# Sequence edits to a nanobody against photosystem reaction center subunit H

Target, photosystem reaction center subunit H from Erythrobacteraceae (possibly a single domain): MGRDEGHNLIASDRVEGTNVYRPDGERIGRIRRFMVGKRTGQVEYAVMSFGGFLGMGEELRPVPWEALDYDVNKGGYIVSAEEDALQNSPYIRENSEPAWDRAYGMHVYGYWGIPY

Starting nanobody: QVQLVESGGGLVQPGGSLRLSCAASGFTVSSAAMAWFRQAPGKEREGVSWLAPYRGRTTYVDSVKDRFTISRHNANNTVYLQMNMLKPEDTAIYYCAAKRVGGDMYEIEYYDYWGQGTQVTVSS

Here is the predicted structure of the unmutated complex.
């Protein structure tokens, strides 16, 4: 049990719209969905949008799970990555869903400096 | 301005230990990929240990696995390499390296910022 005793889980159908914050509390985006391993049950990416933050548009960006933290008091996720890391991160082009295969995972995780 | 300053090198007998420090300024070590590389005389610079940003997953080249430990201390913005059970083949100049975003963290070309290096000599 974590320190927030009552709120360790989220229903998969409640993930969309969860807020994303900077460490200082500024809301900067929203979760669209998680990409979960079919066999492992582990979240590999949080797919999110930073629309309006630092001039970024509404395009979706896969962020490795390890680059996120959760803040129980805000009910949302914290992204502590630097502003330029967010602005230049890989994004999903409109109507061009990635294959979510190993090559894609190595590309996205490699951008973030995290082993895949 | 980004700076990396290594310290802690020296002469040690086989089987001994050393702890290298890499003091960083101009960026936050927990938001960057950090690595130690080494270069023995006449050899190419090679990777030794890697520390991912954020949650800090660590990786090691096989020859130092279970002997070396990379870590970071966020309060003083410093990365460490604890080297135990040192062998003569560990003799090299050790370099701290950093990259904030992009690329493949294992490749030497990935790293933008480098310290000047600290000499480690393992000799009886």
């Amino acid at each position: 049990m974590g320190r927030d005793e009552g709120h360790n889980l989220i229903a998969s159908d409640r993930v969309e719209g969860t807020n994303v914050y900077r460490p200082d509390g500024e809301r900067i985006g929203r979760i669209r969905r998680f990409m979960v391993g079919k066999r492992t049950g582990q979240v590999e990416y949080a797919v999110m949008s930073f629309g309006g933050f630092l001039g970024m548009g509404e395009e979706l960006r896969p962020v490795p799970w390890e680059a996120l933290d959760y803040d129980v008091n805000k009910g949302g996720y914290i992204v502590s990555a630097e502003e330029d890391a967010l602005q230049n991160s890989p994004y999903i082009r409109e109507n061009s869903e990635p294959a979510w295969d190993r090559a894609y995972g190595m590309h996205v995780y490699g951008y973030w400096g995290i082993p895949y | 301005q980004v700076q990396l300053v290594e310290s802690g090198g020296g002469l040690v007998q086989p089987g001994g230990s050393l702890r290298l420090s890499c003091a960083a300024s101009g960026f936050t070590v927990s938001s960057a990929a950090m690595a130690w590389f080494r270069q023995a005389p006449g050899k190419e610079r090679e990777g030794v240990s890697w520390l991912a940003p954020y949650r800090g997953r660590t990786t090691y080249v096989d020859s130092v696995k279970d002997r070396f430990t990379i870590s970071r201390h966020n309060a003083n913005n410093t990365v460490y390499l604890q080297m135990n059970m040192l062998k003569p083949e560990d003799t090299a100049i050790y370099y701290c390296a950093a990259k904030r975003v992009g690329g493949d963290m294992y490749e030497i070309e990935y790293y933008d910022y480098w310290g000047q290096g600290t000499q480690v000599t393992v000799s009886s």

The site spans three stretches of the target: Trp65 to Asp69, Ser80 to Ala85, and Gly110 to Tyr116. Each begins or ends in a loop and includes helical residues. The nanobody approaches mainly through CDR2 and CDR3. Numbering is sequential along each chain and follows no antibody scheme.

All structures and binding outcomes here are computed, and none is measured. Each candidate is made from and compared with the reference, the best design so far, which is initially the starting nanobody. Edits are always to the binder and carry forward only where stated.

## 1. Candidate A33S, R57I, M105N

Ala33 in CDR1 grazes target Gly113. Arg57 in CDR2 forms a salt bridge with target Glu66 and lies against Pro115, hydrogen-bonding to its backbone. Met105 in CDR3 rests on target Ile114 and Pro115.

This variant is predicted to behave as a compromised binder. No reliable pose emerges. Losing a charge pair and a nonpolar contact could each contribute, but the edits are not separated.

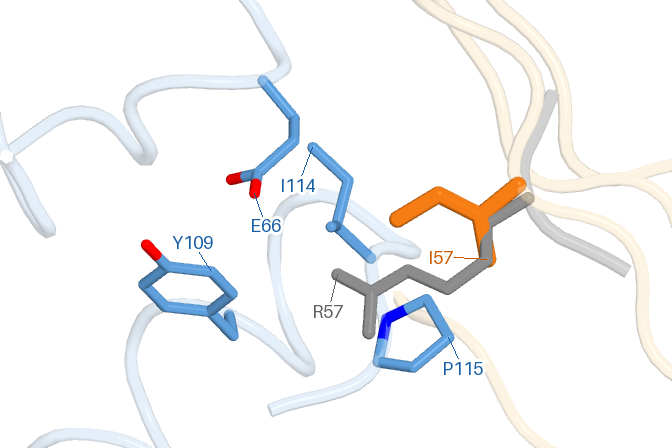
R57I near target Glu66, Tyr109, Ile114 and Pro115, with the old side chain gray, the new one orange and target residues blue. These views use one predicted model apiece and draw its polar contacts as dashes; only those that persist from model to model count as bonds in the text.

## 2. Candidate R55Q, R57N, Y110H

Arg55 in CDR2 leans on target Glu66 and hydrogen-bonds to the Leu68 backbone, while Arg57 pairs with Glu66. Tyr110 in CDR3 brushes target Gly110 and Gly113.

In this variant, the binder's predicted hold on the target is weaker, and its placement is uncertain. Glutamine and asparagine are shorter than arginine and neutral, so they may suit this acidic patch less well.

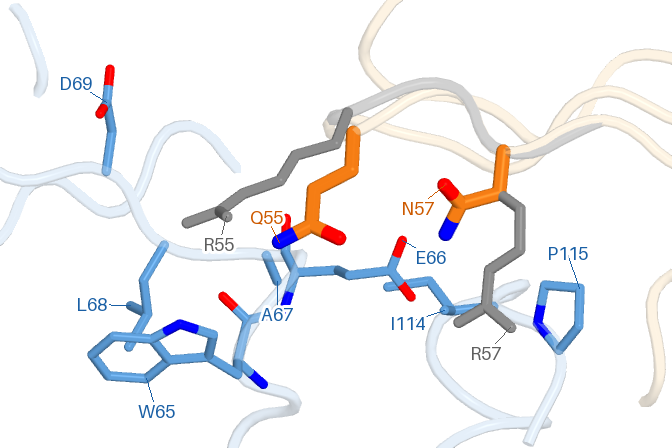
R57N and R55Q laid onto the reference pose, near target Trp65 to Asp69, Ile114 and Pro115.

## 3. Candidate Y106G

Tyr106 in CDR3 sits against target Pro115. Were the binder to take on Y106G, the expected result would be an improvement in binding.

Gly106 makes no lasting contact with the target, so the contacts do not explain the gain, although the ring appears dispensable here. This candidate becomes the reference.

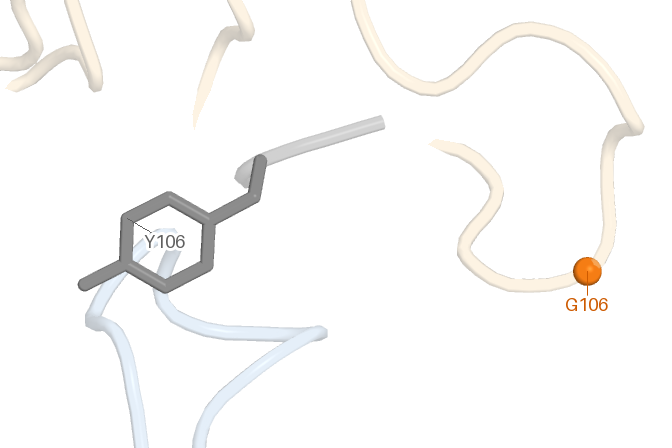
Y106G, with the previous binder laid onto the new pose and no target residue close enough to draw.

## 4. Candidate A52S

Ala52 in CDR2 lightly touches target Gly113 and Pro115. Variant A52S is predicted to behave as a poorer binder.

The complex has no well-defined pose. A hydroxyl beside this largely nonpolar loop may give up water without finding a hydrogen-bond partner.

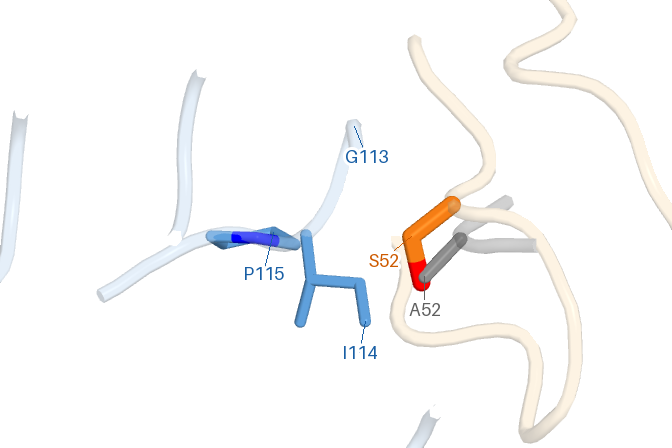
A52S beside target Gly113, Ile114 and Pro115.

## 5. Candidate E107S

Glu107 in CDR3 has no persistent target contact. In the E107S variant, the modelled hold on the target is weaker.

No dependable pose is found, and no lost contact accounts for this. An indirect effect on the shape of CDR3 is possible.

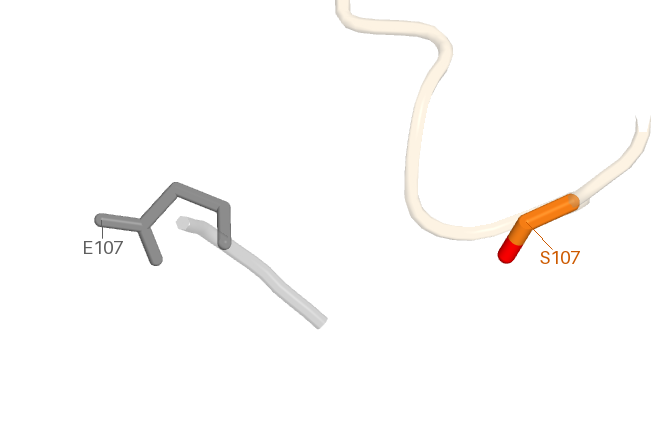
E107S laid onto the reference pose, with no target residue within drawing range.

## 6. Candidate A52M, P53I, Y110N

In CDR2, Ala52 skims target Gly113 and Pro115, and Pro53 lies on Gly113 and Ile114. Binder Tyr110 just reaches target Gly110 and Gly113. With these edits, the expected result would be a large loss of binding.

The binder cannot be placed with confidence. Added bulk and the removal of proline's backbone constraint may disturb CDR2, though Y110N could also contribute.

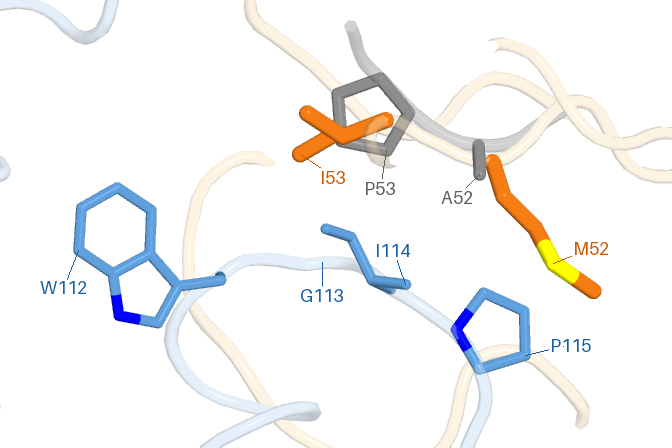
P53I and A52M laid onto the reference pose, near target Trp112 to Pro115.

## 7. Candidate Y54F

Tyr54 in CDR2 nestles among target Ala67, Ala81, Trp112 and Ile114. Variant Y54F is predicted to behave as a binder about equivalent to the reference.

Phe54 meets the same residues, suggesting that this nonpolar pocket uses the ring and gains little from the hydroxyl. The reference keeps Tyr54.

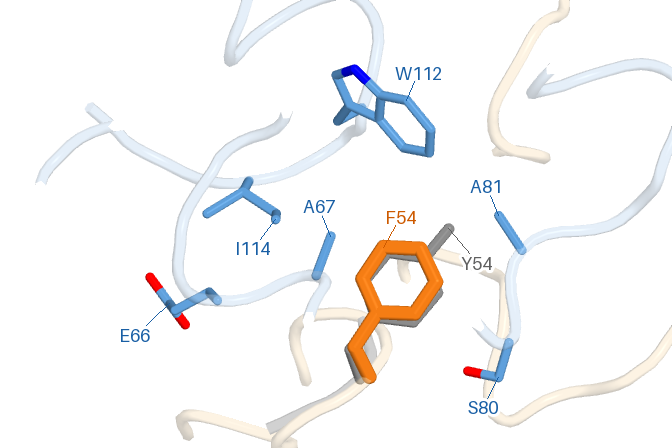
Y54F among target Glu66, Ala67, Ser80, Ala81, Trp112 and Ile114.

## 8. Candidate A32Y, Y54W, G106Y

Ala32 in CDR1 and Gly106 in CDR3 make no regular target contact, while Tyr54 occupies the pocket lined by target Ala67, Ala81, Trp112 and Ile114. In this variant, the predicted hold on the target is much stronger.

Trp54 keeps those partners and extends to target Ser80. Tyr32 has no stable contact, and the restored Tyr106 only grazes target Pro115. Elsewhere, binder Ala52 takes over from Pro53 against target Ile114, binder Thr59 meets Pro115, and binder Met105 gains a backbone hydrogen bond with Gly110.

The larger indole plausibly fills the pocket better, but no edit can be credited alone. All three carry forward into the new reference.

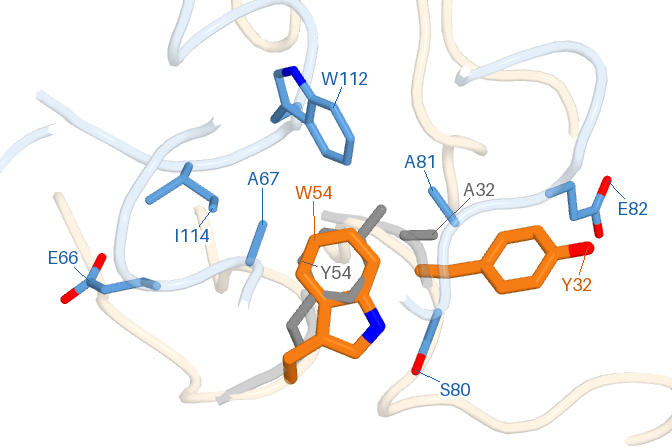
Y54W and A32Y, with target Glu66, Ala67, Ser80 to Glu82, Trp112 and Ile114.

## 9. Candidate A52L, R100Y, Y106F

Ala52 contacts target Ile114, Arg100 in CDR3 forms a salt bridge with target Asp84, and Tyr106 brushes target Pro115. Were the binder to adopt these edits, the predicted result would be a severe loss of binding.

The pose shifts. Leu52 touches target Glu66 and Ile114, Phe106 rests on Pro115, and Tyr100 lies against Pro23 and Ser80 to Glu82. Binder Ser31 and Pro53 also reach target Ser80, but Trp54 leaves Ala81 and Trp112. The new contacts apparently cannot make up for the lost salt bridge and pocket fit.

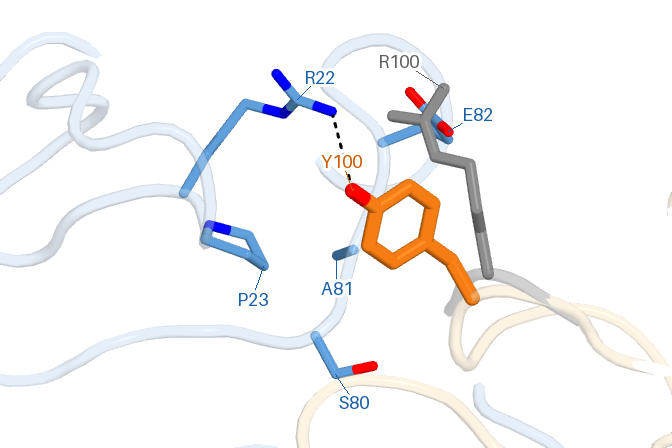
R100Y, with the previous binder laid onto the new pose, near target Arg22, Pro23 and Ser80 to Glu82.

## 10. Candidate A33Y, T58D, G103Y

Ala33 makes glancing contact with target Gly113, Thr58 in CDR2 with Pro115, and Gly103 in CDR3 with Gly110 and Tyr111. This variant is predicted to behave as a badly compromised binder.

No credible pose results. Aromatic rings may not fit where such small residues approach the target, although the new charge at position 58 is another possible cause.

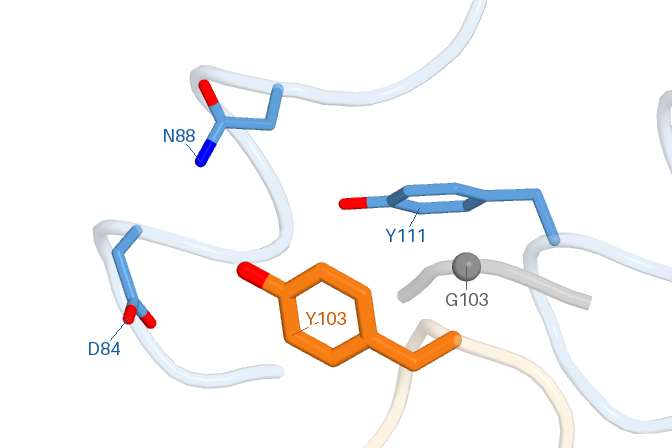
G103Y near target Asp84, Asn88 and Tyr111.

## 11. Candidate R57L

Arg57 lies along target Glu66 and Pro115 and forms its salt bridge with Glu66. In the R57L variant, the computed hold on the target is far weaker.

The pose becomes uncertain. Leucine offers nonpolar surface but cannot pair with a carboxylate, so this isolated edit suggests that arginine's charge and reach matter.

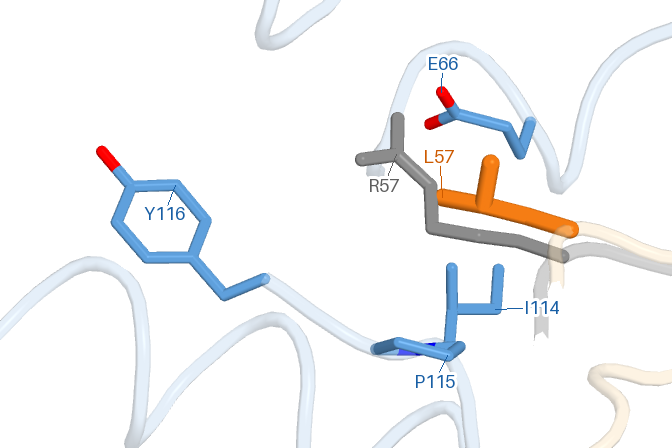
R57L near target Glu66 and Ile114 to Tyr116.

## 12. Candidate Y32L, T58R, T59I

Tyr32 has no consistent target contact. In CDR2, Thr58 skims target Pro115 and Thr59 sits against it. Were these edits adopted, a large loss of binding would be expected.

No trustworthy pose is obtained. Larger side chains may crowd the approach to target Pro115, or Tyr32 may support the binder's own loops; this candidate cannot distinguish these explanations.

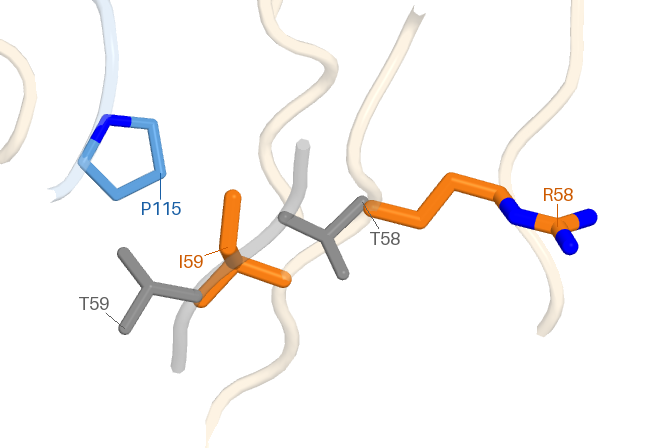
T59I and T58R beside target Pro115.

## 13. Candidate K99R

Lys99 in CDR3 lightly contacts target Gly110, Tyr111 and Gly113. Variant K99R is predicted to behave as a much poorer binder.

Its position on the target is unresolved. Since the charge is conserved, the broader guanidinium group may be a poor fit in this space.

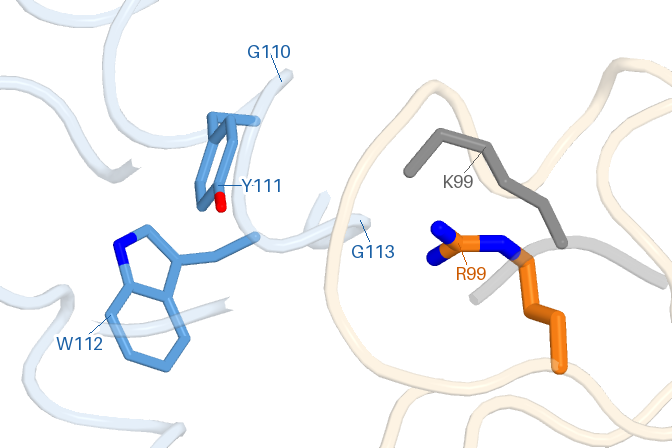
K99R beside target Gly110 to Gly113.

## 14. Candidate R100L, M105V, Y106F

Arg100 pairs with target Asp84, and Tyr106 grazes target Pro115. Met105 covers target Gly110 and Gly113 to Pro115, with a backbone hydrogen bond to Gly110. In this variant, the predicted hold is much weaker.

The binder finds no settled pose. Leucine cannot form the salt bridge, and short, branched valine probably cannot span methionine's surface, but their effects are not separated.

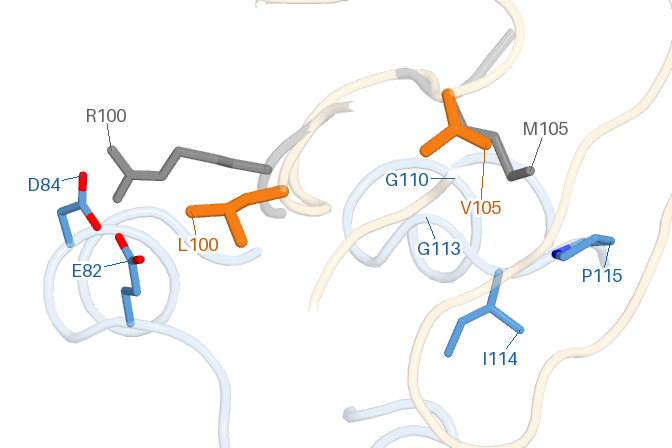
M105V and R100L laid onto the reference pose, near target Glu82, Asp84, Gly110 and Gly113 to Pro115.

## 15. Candidate T58L

Thr58 makes only marginal contact with target Pro115. Were the binder to take on T58L, the expected result would be a large loss of binding.

Leu58 makes the same marginal contact, leaving the loss unexplained by the interface. Threonine may help maintain the binder's local structure.

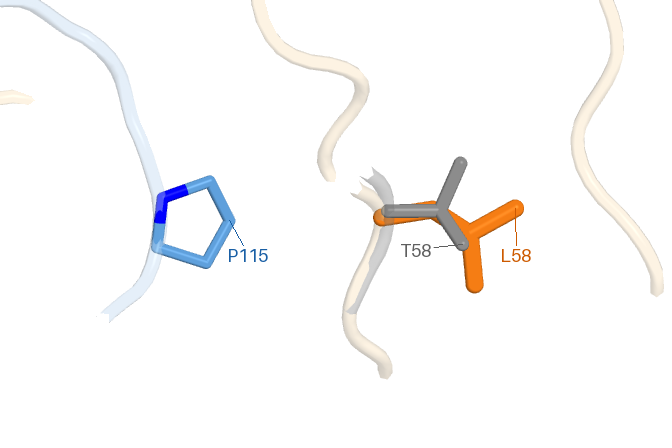
T58L beside target Pro115.

## 16. Candidate R55H

Arg55 now hydrogen-bonds to the backbones of target Trp65 and Leu68 and lies against Trp65 and Glu66. Variant R55H is predicted to behave as a severely compromised binder.

His55 retains the contacts with target Glu66 and Leu68 and adds a hydrogen bond to Asp69, but loses Trp65. Binder Met105 also loses its backbone bond to target Gly110. The shorter, mostly neutral imidazole seems unable to bridge the backbone sites as arginine does.

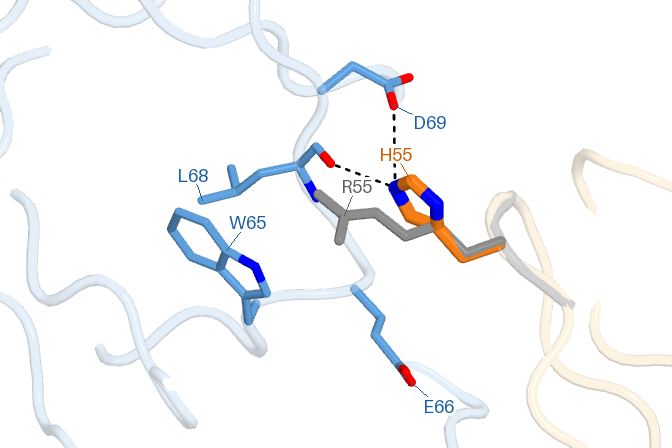
R55H near target Trp65, Glu66, Leu68 and Asp69.

## 17. Candidate A33G, R55L, D104Q

Ala33 brushes target Gly113, Arg55 bonds to the backbones of target Trp65 and Leu68, and Asp104 in CDR3 grazes target Gly110. In this variant, the modelled hold on the target is far weaker.

Gly33 has no regular contact, Leu55 keeps only target Glu66, and binder Trp54 loses Ala81. Gln104 rests on target Gly110 and hydrogen-bonds to the His107 backbone. That gain probably fails to offset the bonds lost at position 55, though the other edits may share responsibility.

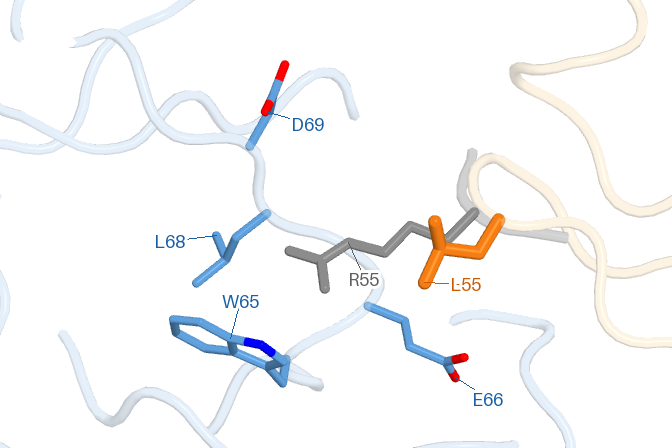
R55L near target Trp65, Glu66, Leu68 and Asp69.

## 18. Candidate R55K, R57K, R100Y

Arg55 engages the backbones of target Trp65 and Leu68, while Arg57 and Arg100 pair with target Glu66 and Asp84, respectively. With these edits, the predicted result would be a loss of binding.

Lys55 keeps target Glu66 and Leu68 and gains a salt bridge with Asp69, but loses Trp65. Lys57 gives up target Glu66, touching Pro115 and hydrogen-bonding to its backbone. Tyr100 lies against target Asp84 with a hydrogen bond in place of the salt bridge. Binder Trp54 loses target Ser80, and binder Met105 loses Gly110.

Retaining charge at positions 55 and 57 does not preserve arginine's contacts here, although the effect of R100Y cannot be separated.

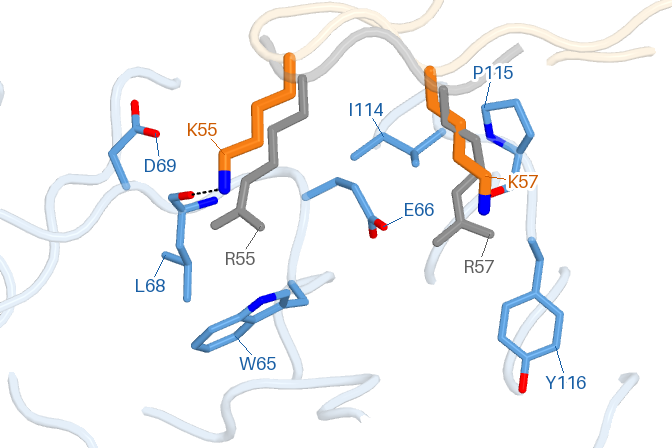
R55K and R57K near target Trp65, Glu66, Leu68, Asp69 and Ile114 to Tyr116.

## 19. Candidate G102N

Gly102 in CDR3 shares a backbone-to-backbone hydrogen bond with target Tyr111. Variant G102N is predicted to behave as a much weaker binder.

Asn102 keeps that bond, so the contacts give no explanation. The loop may need glycine's small size or conformational freedom.

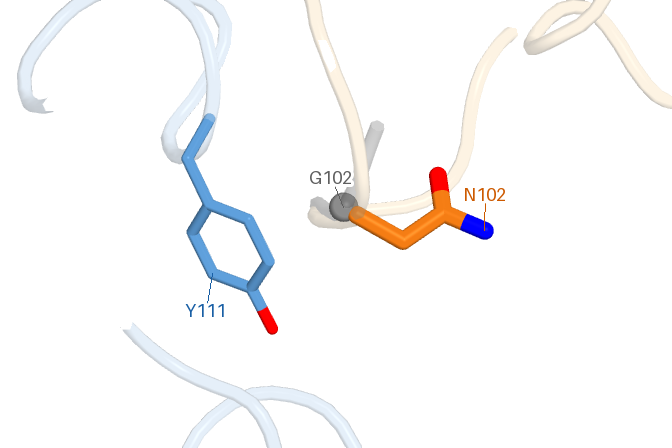
G102N beside target Tyr111.

## Best design and what the target favors

Candidate 8 is the best design, with a confidently modelled interface and predicted binding far better than at the start. Because position 106 returns to tyrosine, its net edits are A32Y and Y54W.

Final nanobody: QVQLVESGGGLVQPGGSLRLSCAASGFTVSSYAMAWFRQAPGKEREGVSWLAPWRGRTTYVDSVKDRFTISRHNANNTVYLQMNMLKPEDTAIYYCAAKRVGGDMYEIEYYDYWGQGTQVTVSS

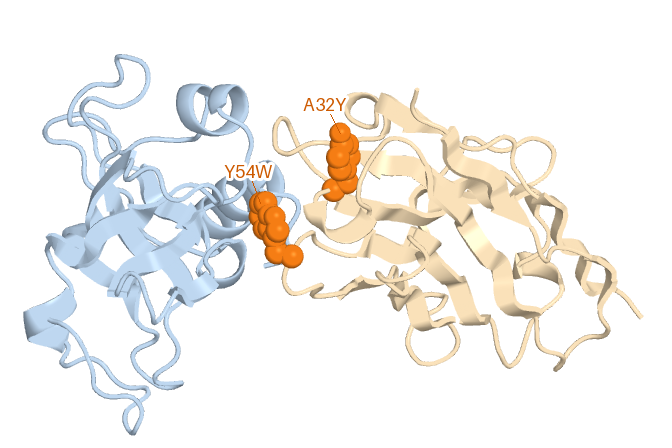
The final complex, with the target pale blue, the binder pale orange and side chains that differ from the start as orange spheres.

The predictions favor an aromatic residue at binder position 54, in the pocket formed by target Ala67, Ala81, Trp112 and Ile114. Tyrosine and phenylalanine are comparable, and tryptophan, tested only alongside other edits, appears in the best design. They favor arginine at position 55 for the target's Trp65 and Leu68 backbones, at 57 for Glu66 and, on evidence from combined edits, at 100 for Asp84.

Along target Gly110 to Pro115, the modelled fit rests on compact binder residues Ala52, Pro53 and Thr59, the flexible nonpolar Met105, and backbone hydrogen bonds from Gly102 and Met105. Binder Val101, never varied, contacts target Ala85, Tyr111 and Trp112.

The predictions argue against replacing the interface arginines, adding a side chain at Gly102, or introducing a hydroxyl at position 52. They also favor leaving binder Thr58, Lys99 and Glu107 alone, since single edits there lower predicted binding despite little or no direct contact with the target.